# Changing a minibinder against a Globicatella polyketide cyclase family protein

The target is the Globicatella protein annotated as "polyketide cyclase / dehydrase and lipid transport".

Target sequence: MEVAKVLNVPIEDVFDAITLSFKQDYYANTDIELVDEEIVEGLTYIKKFGRNNQNSIRLTVKEFKRPTHYCVVYGSNQGKQEIQYQLRAITDKETEVTYIQVYEPAGIFHKANAWIMDKVFAASVKKKIEAQLTGLESFAKTTSQQINTRK

Starting binder sequence: DKSSLELEMEIVSFIFKMEKIMNKILTSAYLIAKSKKEIKTGSKKSEKENKELIKKYKKNIKEALKDFVKVVKEFLESP

Predicted structure:
């Protein structure tokens, strides 16, 4: 699945927002505060989720190339999901964000599961991804304004 | 009010939960069909065993369909 959207935010501010979100998530799951230089291919941690944190998933960084590429893989017994952000500056104030999600299902029914997800739920999933990108835009604007007012 | 990574995790979780539910339904349906074939070609002992398996697999499908509705409803109602 692929969703592209132009955000009215400079590319470095979008990537800063992604970086801050990652560091906050890492801290929430590990109690460790990262510096940017520690976000490299192979960095991995367990995320717990669901009622009473009974579910877990492994997140592994596959690419972290400021300001254009961010790629992570979520792994579980059900398979893998790779998520990429590809950023391209349209102007000095506008960034095209391409969000790519590749789902690699596990098990003998993987073709049927992929077909159902693509044909039945793709529109609903894309709508959620669009909301996610709108939220990223808002977060990037808020974070950029806070940095600028502290100068 | 949800961070970008919280929304991302909702999507990731939904996809994996749906895979698990669909695998349970499809596996159970396949095993029902297999057990029905074995009843047609097997012994009386095999018939009793396969009828109990069919009951188990139908129960698994009913439970998975309840989970399906719940997971889809929660995903669609999430902001």
């Amino acid at each position: 699945m692929e969703v592209a959207k132009v955000l009215n935010v400079p590319i470095e501010d979008v990537f800063d927002a992604i970086t801050l979100s990652f560091k906050q998530d890492y801290y929430a799951n590990t109690d460790i505060e990262l510096v940017d230089e520690e976000i490299v291919e192979g960095l991995t941690y367990i995320k717990k989720f669901g009622r009473n944190n009974q579910n877990s998933i492994r997140l592994t960084v596959k690419e972290f190339k400021r300001p254009t590429h961010y790629c992570v893989v979520y792994g579980s017994n059900q398979g893998k999901q790779e998520i990429q952000y590809q950023l391209r500056a349209i102007t000095d104030k506008e960034t095209e964000v391409t969000y790519i999600q590749v789902y690699e299902p596990a098990g003998i029914f993987h073709k049927a599961n992929a077909w159902i997800m693509d044909k039945v739920f793709a529109a609903s999933v894309k709508k959620k991804i669009e909301a996610q990108l709108t939220g990223l835009e808002s977060f990037a604007k808020t974070t950029s304004q806070q940095i600028n007012t502290r100068k | 009010d949800k961070s970008s990574l919280e929304l991302e995790m909702e999507i990731v979780s939904f996809i994996f939960k749906m895979e698990k539910i669909m695998n349970k339904i499809l596996t159970s349906a396949y095993l029902i069909a297999k057990s029905k074939k074995e009843i047609k070609t097997g012994s009386k002992k095999s018939e009793k065993e396969n009828k109990e398996l069919i009951k188990k697999y139908k129960k698994n499908i009913k439970e998975a369909l309840k989970d399906f509705v719940k997971v889809v409803k929660e995903f669609l109602e999430s902001p």

All structures and binding effects here are predicted rather than measured, and could be mistaken.

## Design 1

Problem: The template, meaning the best design so far, is initially the starting binder. Is the E8K+K20G variant predicted to bind more strongly or more weakly?

Solution: Neither; predicted binding is equivalent, so the template stays. Binder Lys8, in the first helix, loses glutamate's side-chain hydrogen bonds to target Tyr74 and Gln132 but lies against Ile83, Tyr85 and Gln132. Binder Gly20 trades packing for a backbone hydrogen bond to target Gln78. A new salt bridge from binder Glu10 to target Lys128 may offset the losses.

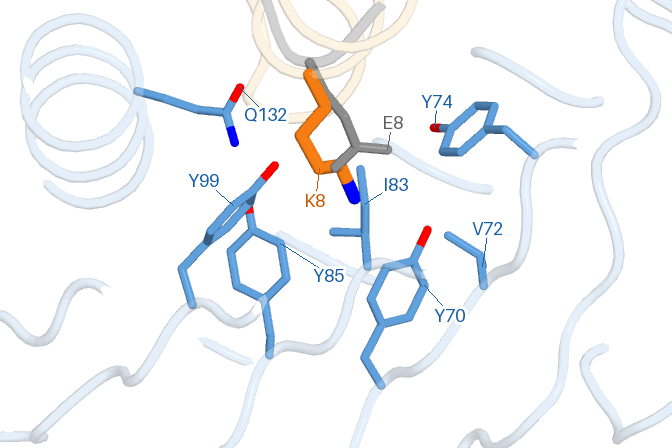
E8K is shown near target Tyr74, Tyr85 and Gln132, with the old side chain gray, the new one orange and target residues blue. Dashes in these pictures mark polar contacts in a single prediction; only those that persist from model to model count as bonds in the text.

## Design 2

Problem: Is E19Q+L76Y expected to be affinity-enhancing or affinity-reducing?

Solution: Expected to be neither, and the template stands. Binder Gln19 preserves the hydrogen bonds to target Tyr103 and the Ala106 backbone, suggesting that the negative charge is dispensable. On the binder's second helix, Tyr76 adds a hydrogen bond to target Ser124 without evident benefit.

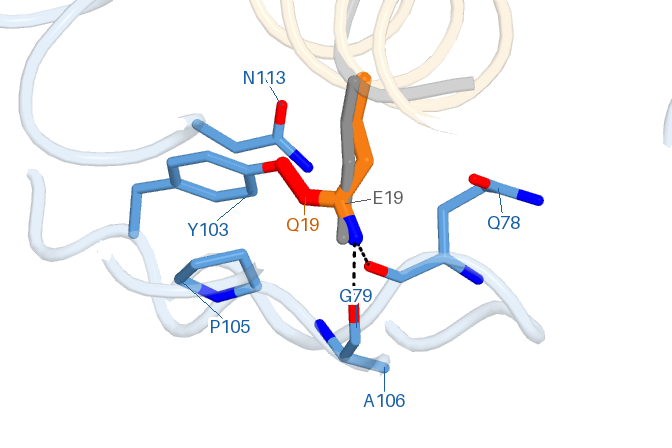
E19Q is shown with target Gln78, Tyr103, Pro105 and Ala106.

## Design 3

Problem: Is M9F+F16L likely to harm binding?

Solution: No, it is predicted to be neutral, and neither change is kept. Binder Phe9 meets the same target residues as methionine: Lys47, Phe49, Ile57 and Tyr74. Binder Leu16 gives up phenylalanine's broad contact with the target's strands, reaching only Phe49 and Gln78. New hydrogen bonds to target Ser21 might compensate.

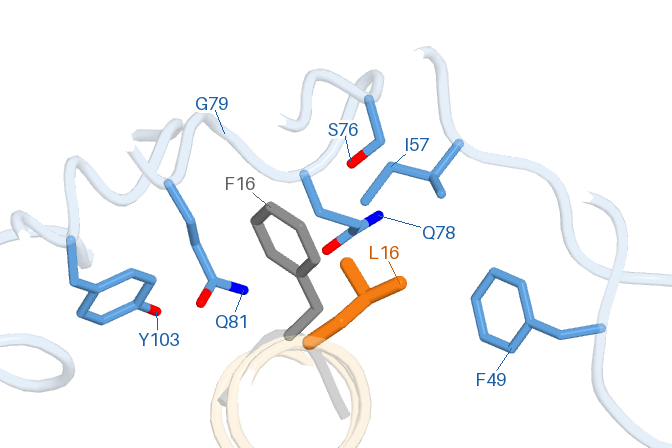
F16L is shown with target Phe49, Ile57 and Gln78.

## Design 4

Problem: Would swapping the template for the F16S+E19S variant improve predicted binding?

Solution: No, it is a lateral move, so the template remains. Binder Ser16 only grazes the surface that phenylalanine covers, while Ser19 retains a hydrogen bond to target Tyr103. The contacts do not explain why losing so much packing costs so little.

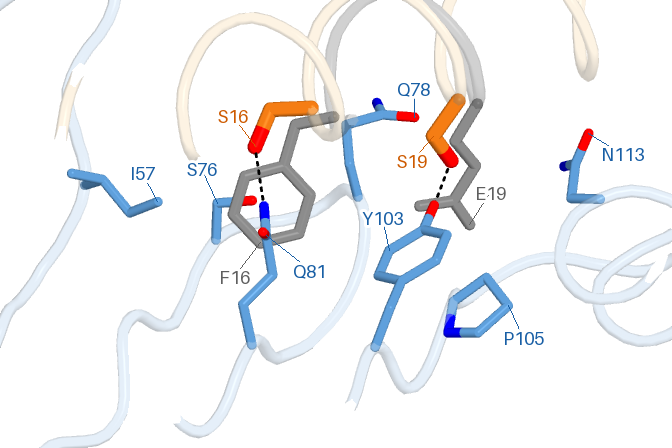
F16S+E19S is shown with target Ser76, Gln78, Gln81 and Tyr103.

## Design 5

Problem: Which better describes the modelled L5F+F68V variant: a stronger binder than the template, or a weaker one?

Solution: Neither; it is predicted to bind equivalently and is set aside. Binder Phe5 adds target Phe22 to leucine's contacts with Ser21 and Asp25, while the shorter binder Val68 nearly loses target Phe121. The gain and loss may cancel, or both may be unimportant.

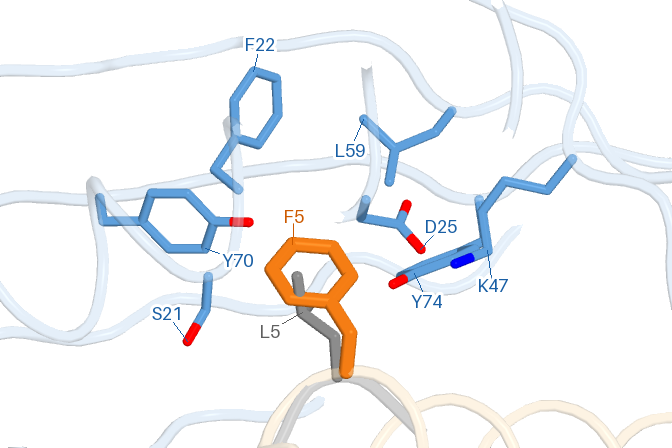
L5F is shown with target Ser21, Phe22 and Asp25.

## Design 6

Problem: Is F14L+F75Y expected to enhance affinity or reduce it?

Solution: Expected to reduce it, so the template stays. In the template, binder Phe14 rests on target Phe121 and Val125, and binder Phe75 covers target Ser124, Val125 and Lys128. The variant cannot be placed reliably on the target, so disruption of this partly hydrophobic patch is only a guess.

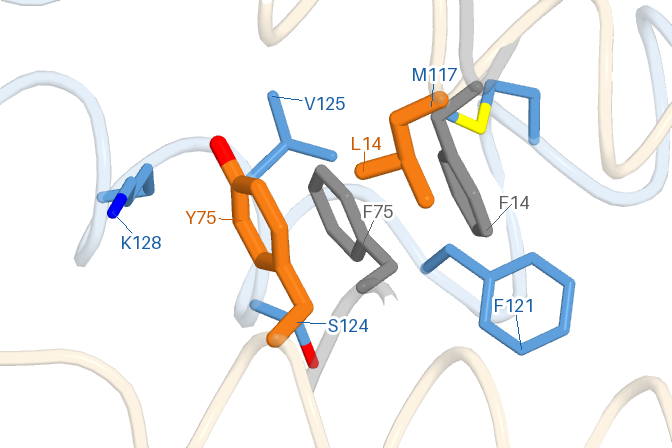
F14L+F75Y is shown with target Phe121, Val125 and Lys128.

## Design 7

Problem: Is S4W+L5H likely to be harmful to binding?

Solution: No, it is predicted to be beneficial and becomes the template. Binder Ser4 hardly reaches the target, whereas Trp4 nestles among target Ile18, Tyr85, Gln132, Gly135, Leu136 and Phe139 and hydrogen-bonds to Ser21. Binder His5 keeps leucine's partners and also hydrogen-bonds to target Ser21. Filling a largely hydrophobic pocket with the indole ring plausibly helps, although neither change is tested alone.

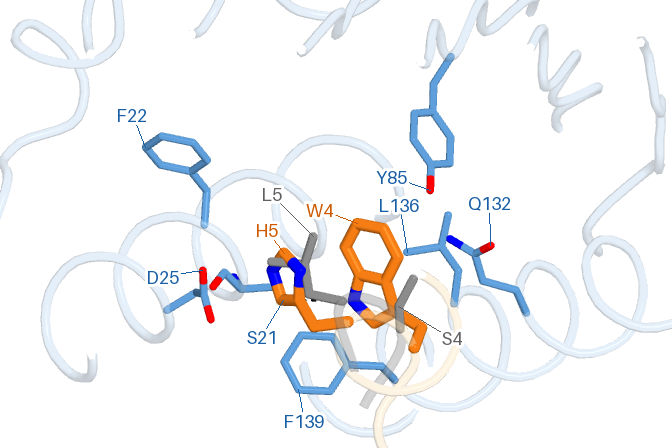
S4W+L5H is shown with target Ser21, Tyr85, Leu136 and Phe139.

## Design 8

Problem: Would replacing the template with its F14D+N23S variant improve predicted binding?

Solution: No, it is a setback, and both changes are dropped. Binder Asp14 abandons phenylalanine's contacts with target Met117, Phe121 and Val125 and merely brushes Lys128. Binder Ser23 preserves the hydrogen bond to target Asn113, so the likelier cause is replacing a ring with a charge beside a nonpolar surface.

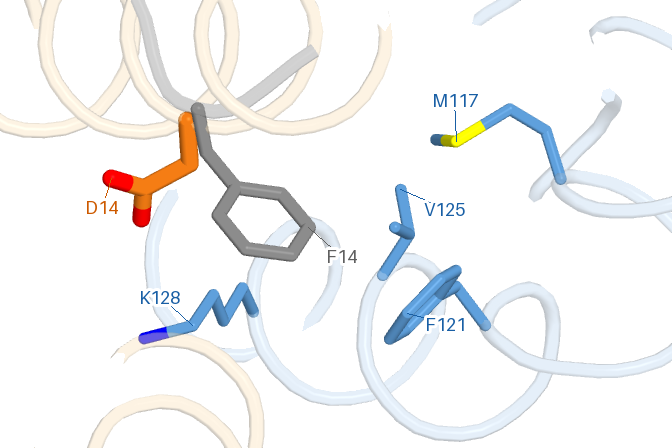
F14D is shown with target Met117, Phe121, Val125 and Lys128.

## Design 9

Problem: Is the F16Y+F68M variant predicted to be a stronger or weaker binder than the template?

Solution: Neither; it is computed to bind about as well, and the template holds. Binder Tyr16 shifts toward target Phe49 and Asn55 and hydrogen-bonds to Asn77, perhaps exchanging one useful set of contacts for another. Binder Met68 loses target Phe121, again suggesting that this contact is dispensable.

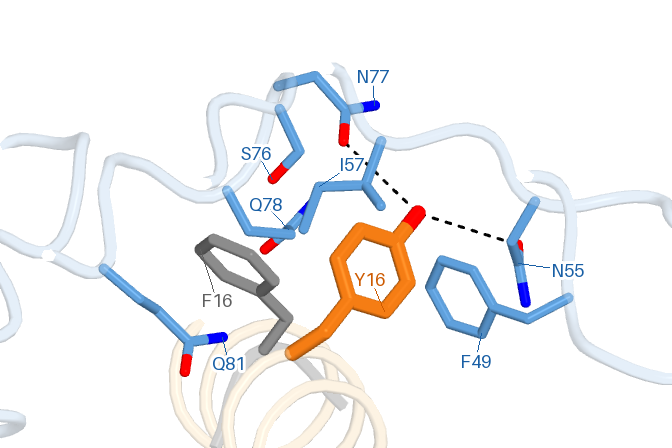
F16Y is shown with target Phe49, Asn55 and Asn77.

## Design 10

Problem: Is H5L+E19F expected to be affinity-enhancing or affinity-reducing?

Solution: Expected to be enhancing, and both changes enter the template. Binder position 5 returns to leucine, losing its hydrogen bonds to target Ser21. Binder Phe19 replaces glutamate's hydrogen bonds to target Tyr103 and Asn113 with packing against Tyr103, Pro105, Asn113 and Met117. This largely nonpolar site seems to accept polar residues but prefer a ring, though the leucine may also contribute.

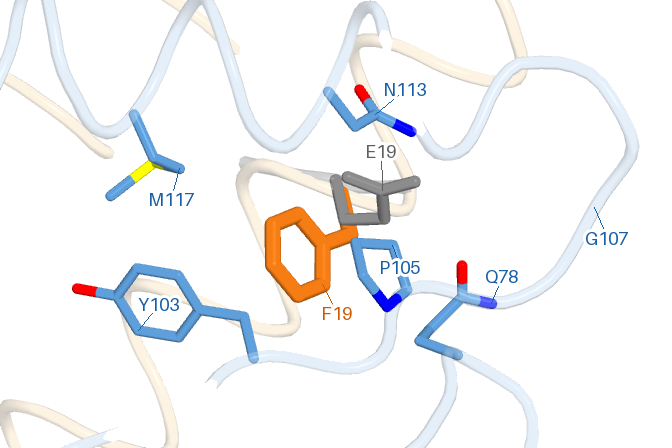
E19F is shown with target Tyr103, Pro105, Asn113 and Met117.

## Design 11

Problem: Is F16P+K20M likely to harm binding?

Solution: Yes, harm is predicted, and the template is unchanged. Binder Pro16 touches only target Gln81 and Tyr103, and proline, lacking a backbone amide hydrogen, may distort the binder's first helix. Binder Met20 reaches target Phe109 but loses a backbone hydrogen bond to Gln78. Farther away, binder Glu8 loses its hydrogen bond to target Gln132.

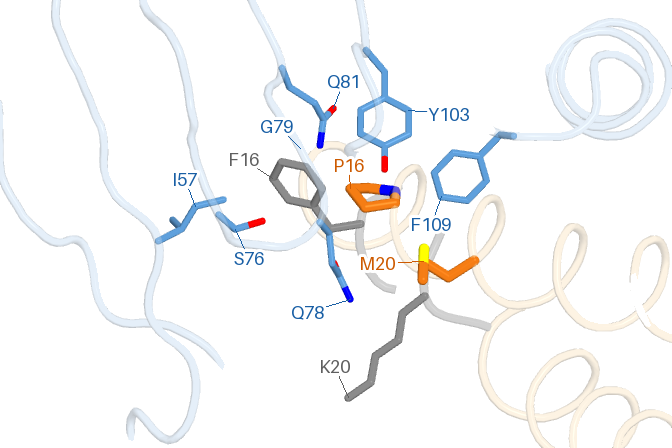
F16P+K20M is shown with target Gln78, Gln81, Tyr103 and Phe109.

## Design 12

Problem: Would swapping the template for the I11T+M22I variant improve predicted binding?

Solution: Yes, it is an improvement and becomes the template. Binder Thr11 largely withdraws from target Lys128 and Ile129, while binder Ile22 adds target Asn113 and Met117 to methionine's contact with Ile116. Binder Glu8 also gains a backbone hydrogen bond to target Gln132. Branched isoleucine may fit the target helix better, or threonine may let the binder settle; the pair cannot separate these possibilities.

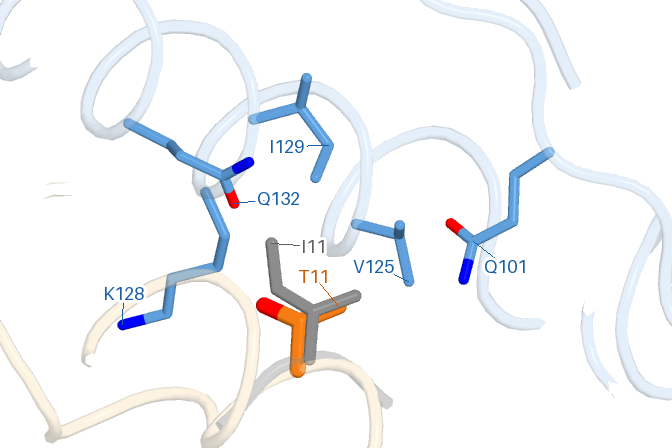
I11T is shown with target Val125, Lys128, Ile129 and Gln132.

## Design 13

Problem: Which better describes the modelled W4L+F19L variant: a stronger binder than the template, or a weaker one?

Solution: A weaker one by prediction, so both rings stay. Binder Leu4 no longer reaches target Gly135 or Phe139 and cannot reproduce the indole's hydrogen bond to Ser21. Binder Leu19 keeps target Pro105 and Met117 but loses Gln78, Gln81, Tyr103 and Glu104. Hydrophobicity alone appears insufficient at one or both sites; size and shape probably matter too.

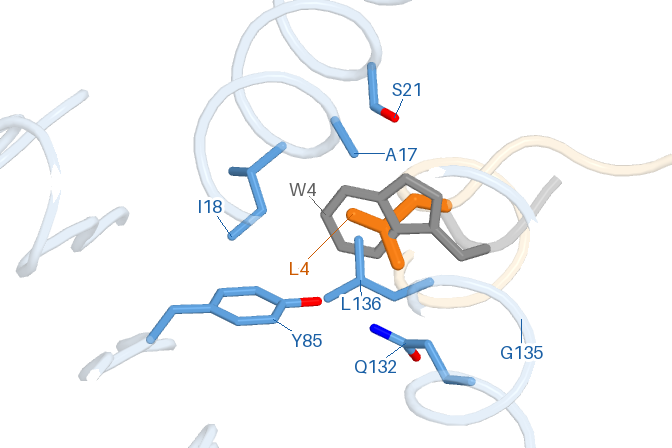
W4L is shown with target Ile18, Ser21, Tyr85 and Leu136.

## Design 14

Problem: Is E8D+F16R expected to enhance affinity or reduce it?

Solution: Expected to reduce it greatly, and the template stands. Binder Asp8 hydrogen-bonds to target Tyr74, Tyr85, Tyr99 and Gln132 but lacks the longer glutamate's packing. Binder Arg16 hydrogen-bonds to target Ser76, yet loses much of phenylalanine's coverage and brings a charge beside target Ile57. Lost packing and the cost of burying that charge may outweigh the added hydrogen bonds.

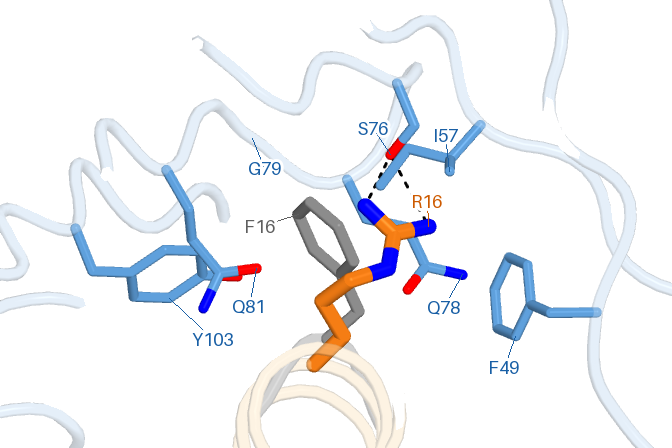
F16R is shown with target Ile57, Ser76, Gln81 and Tyr103.

## Design 15

Problem: Is V12W+I15M likely to be harmful to binding?

Solution: Yes, it is predicted to be very harmful and is discarded. Binder Trp12 extends beyond valine's partners, target Tyr74 and Gln81, to Phe49, Ile57 and Ser76. Binder Met15 exchanges target Gln81 for Gln101. Meanwhile binder Phe16 loses target Ile57 and Tyr74, suggesting that the tryptophan crowds its neighbor out of an already occupied space.

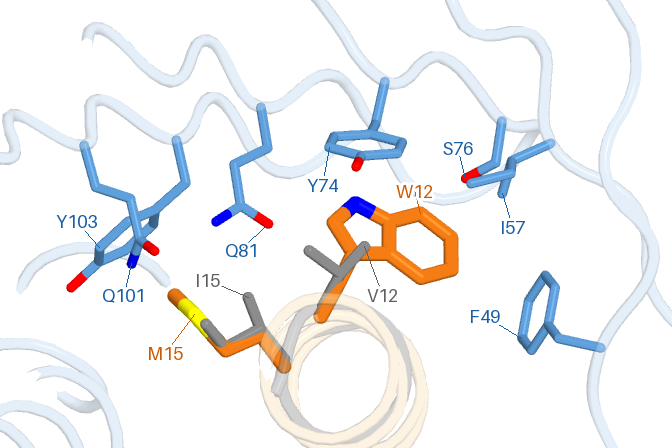
V12W+I15M is shown with target Ile57, Tyr74, Gln81 and Gln101.

## Design 16

Problem: Would adopting the E74L+L76A variant improve predicted binding?

Solution: No, it is a sideways step, and the template remains. Binder position 74 makes no lasting target contact as glutamate or leucine, and position 76 only skims target Lys128 after shrinking to alanine. These second-helix positions probably lie too far out to matter much.

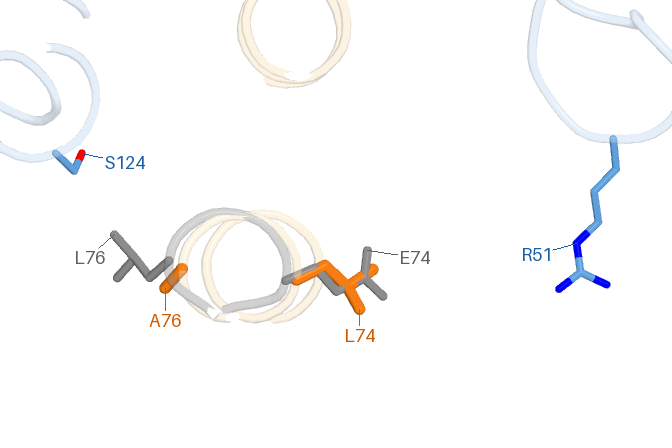
E74L+L76A is shown with target Arg51 and Ser124.

## Design 17

Problem: Is the T27W+V72Y variant predicted to bind more strongly or more weakly than the template?

Solution: Neither; predicted binding is equivalent, and the changes are not kept. Binder Trp27 lies against target Ile108 and Phe109, a loop that threonine scarcely reaches. Binder Tyr72 keeps valine's contact with target Phe121 and hydrogen-bonds to Ser124. These additions may be too exposed to solvent to help.

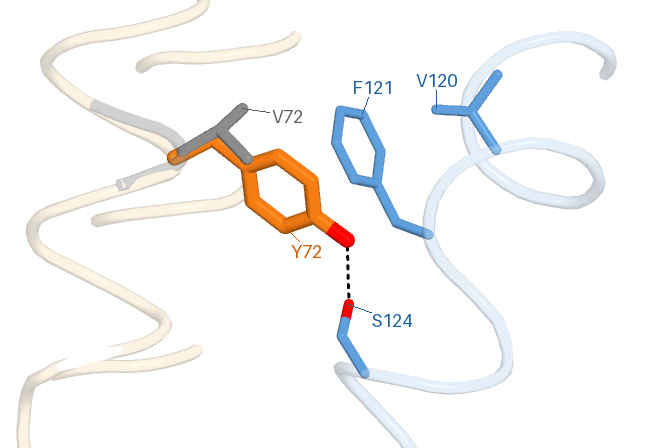
V72Y is shown with target Val120, Phe121 and Ser124.

## Design 18

Problem: Is T27L+F75Y expected to be affinity-enhancing or affinity-reducing?

Solution: Expected to be neither, so the template holds. Binder Leu27 rests on target Phe109, while binder Tyr75 keeps target Lys128 but leaves Ser124 and Val125. Tolerance of F75Y here points toward F14L as the problem in Design 6, although the template and accompanying change differ.

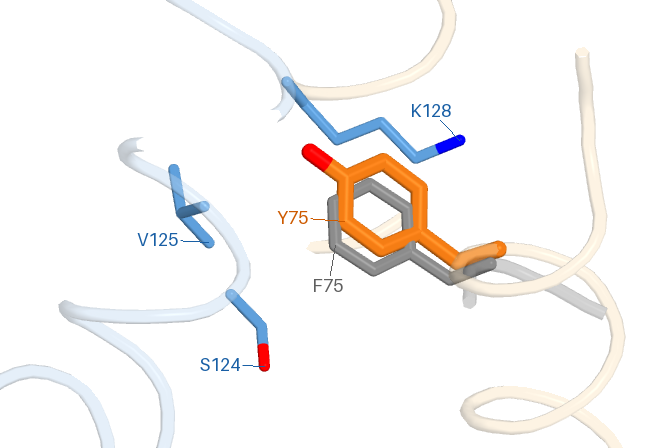
F75Y is shown with target Ser124, Val125 and Lys128.

## Design 19

Problem: Is L7A+F16L likely to harm binding?

Solution: Yes, it is predicted to be harmful, and the template stays. Binder Ala7 still touches target Gln132, but binder Leu16 retains only target Ile57 and Ser76 from phenylalanine's broad footprint. Since Designs 3 and 4 tolerate smaller residues at position 16, either the ring matters more in this template or the accompanying changes make the difference.

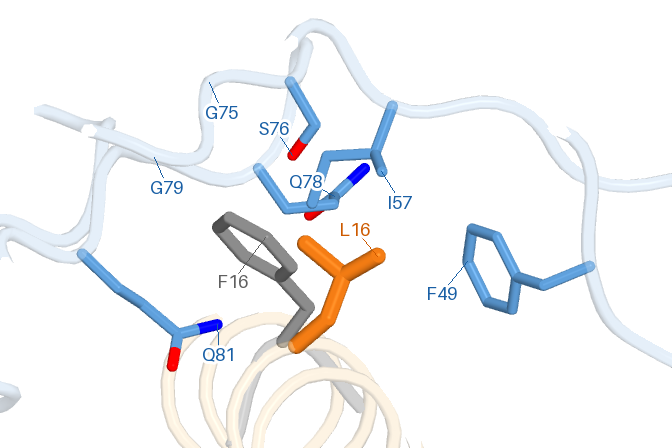
F16L is shown with target Ile57, Ser76, Gln78 and Gln81.

## What the predictions favor

The best overall is Design 12, which carries S4W+I11T+E19F+M22I and is predicted to bind far better than the starting binder.

Final sequence: DKSWLELEMETVSFIFKMFKIINKILTSAYLIAKSKKEIKTGSKKSEKENKELIKKYKKNIKEALKDFVKVVKEFLESP

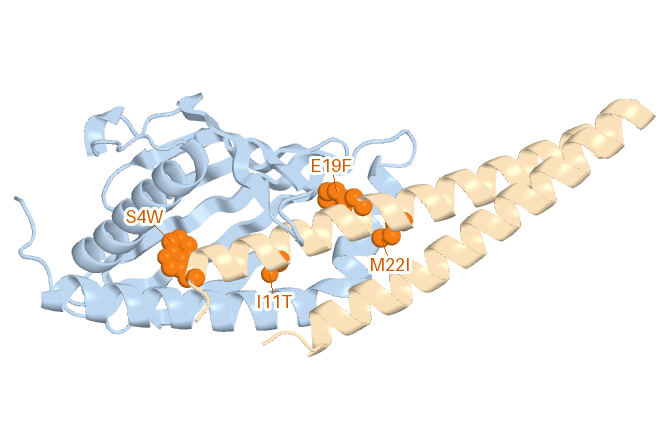
The whole final complex is shown with the target pale blue, the binder pale orange and side chains that differ from the start as orange spheres.

The predictions favor an interface carried mainly by the binder's first helix, with large aromatic residues at two sites. Binder Trp4 fills the pocket around target Ile18, Tyr85, Leu136 and Phe139, and binder Phe19 covers target Tyr103, Pro105 and Met117. Binder Thr11 and Ile22 are favored together. Because all changes come in pairs, individual preferences remain inferences.

Between the aromatic anchors, the models favor keeping binder Glu8 for hydrogen bonds and packing, compact Val12 with Ile15 nearby, Phe14 against target Phe121, and binder Phe16 across the target's strands. Position 16 accepts leucine, serine or tyrosine in earlier templates, but every pair that replaces it fares worse once Phe19 is present. Binder positions 27, 68, 72, 74 and 76 tolerate the substitutions tried without predicted gain.

The predictions argue against shrinking both anchors, placing a charge at binder position 14 or 16, putting proline in the middle of the first helix, and crowding position 12. Added bulk appears most useful where the target offers an unfilled, largely nonpolar site.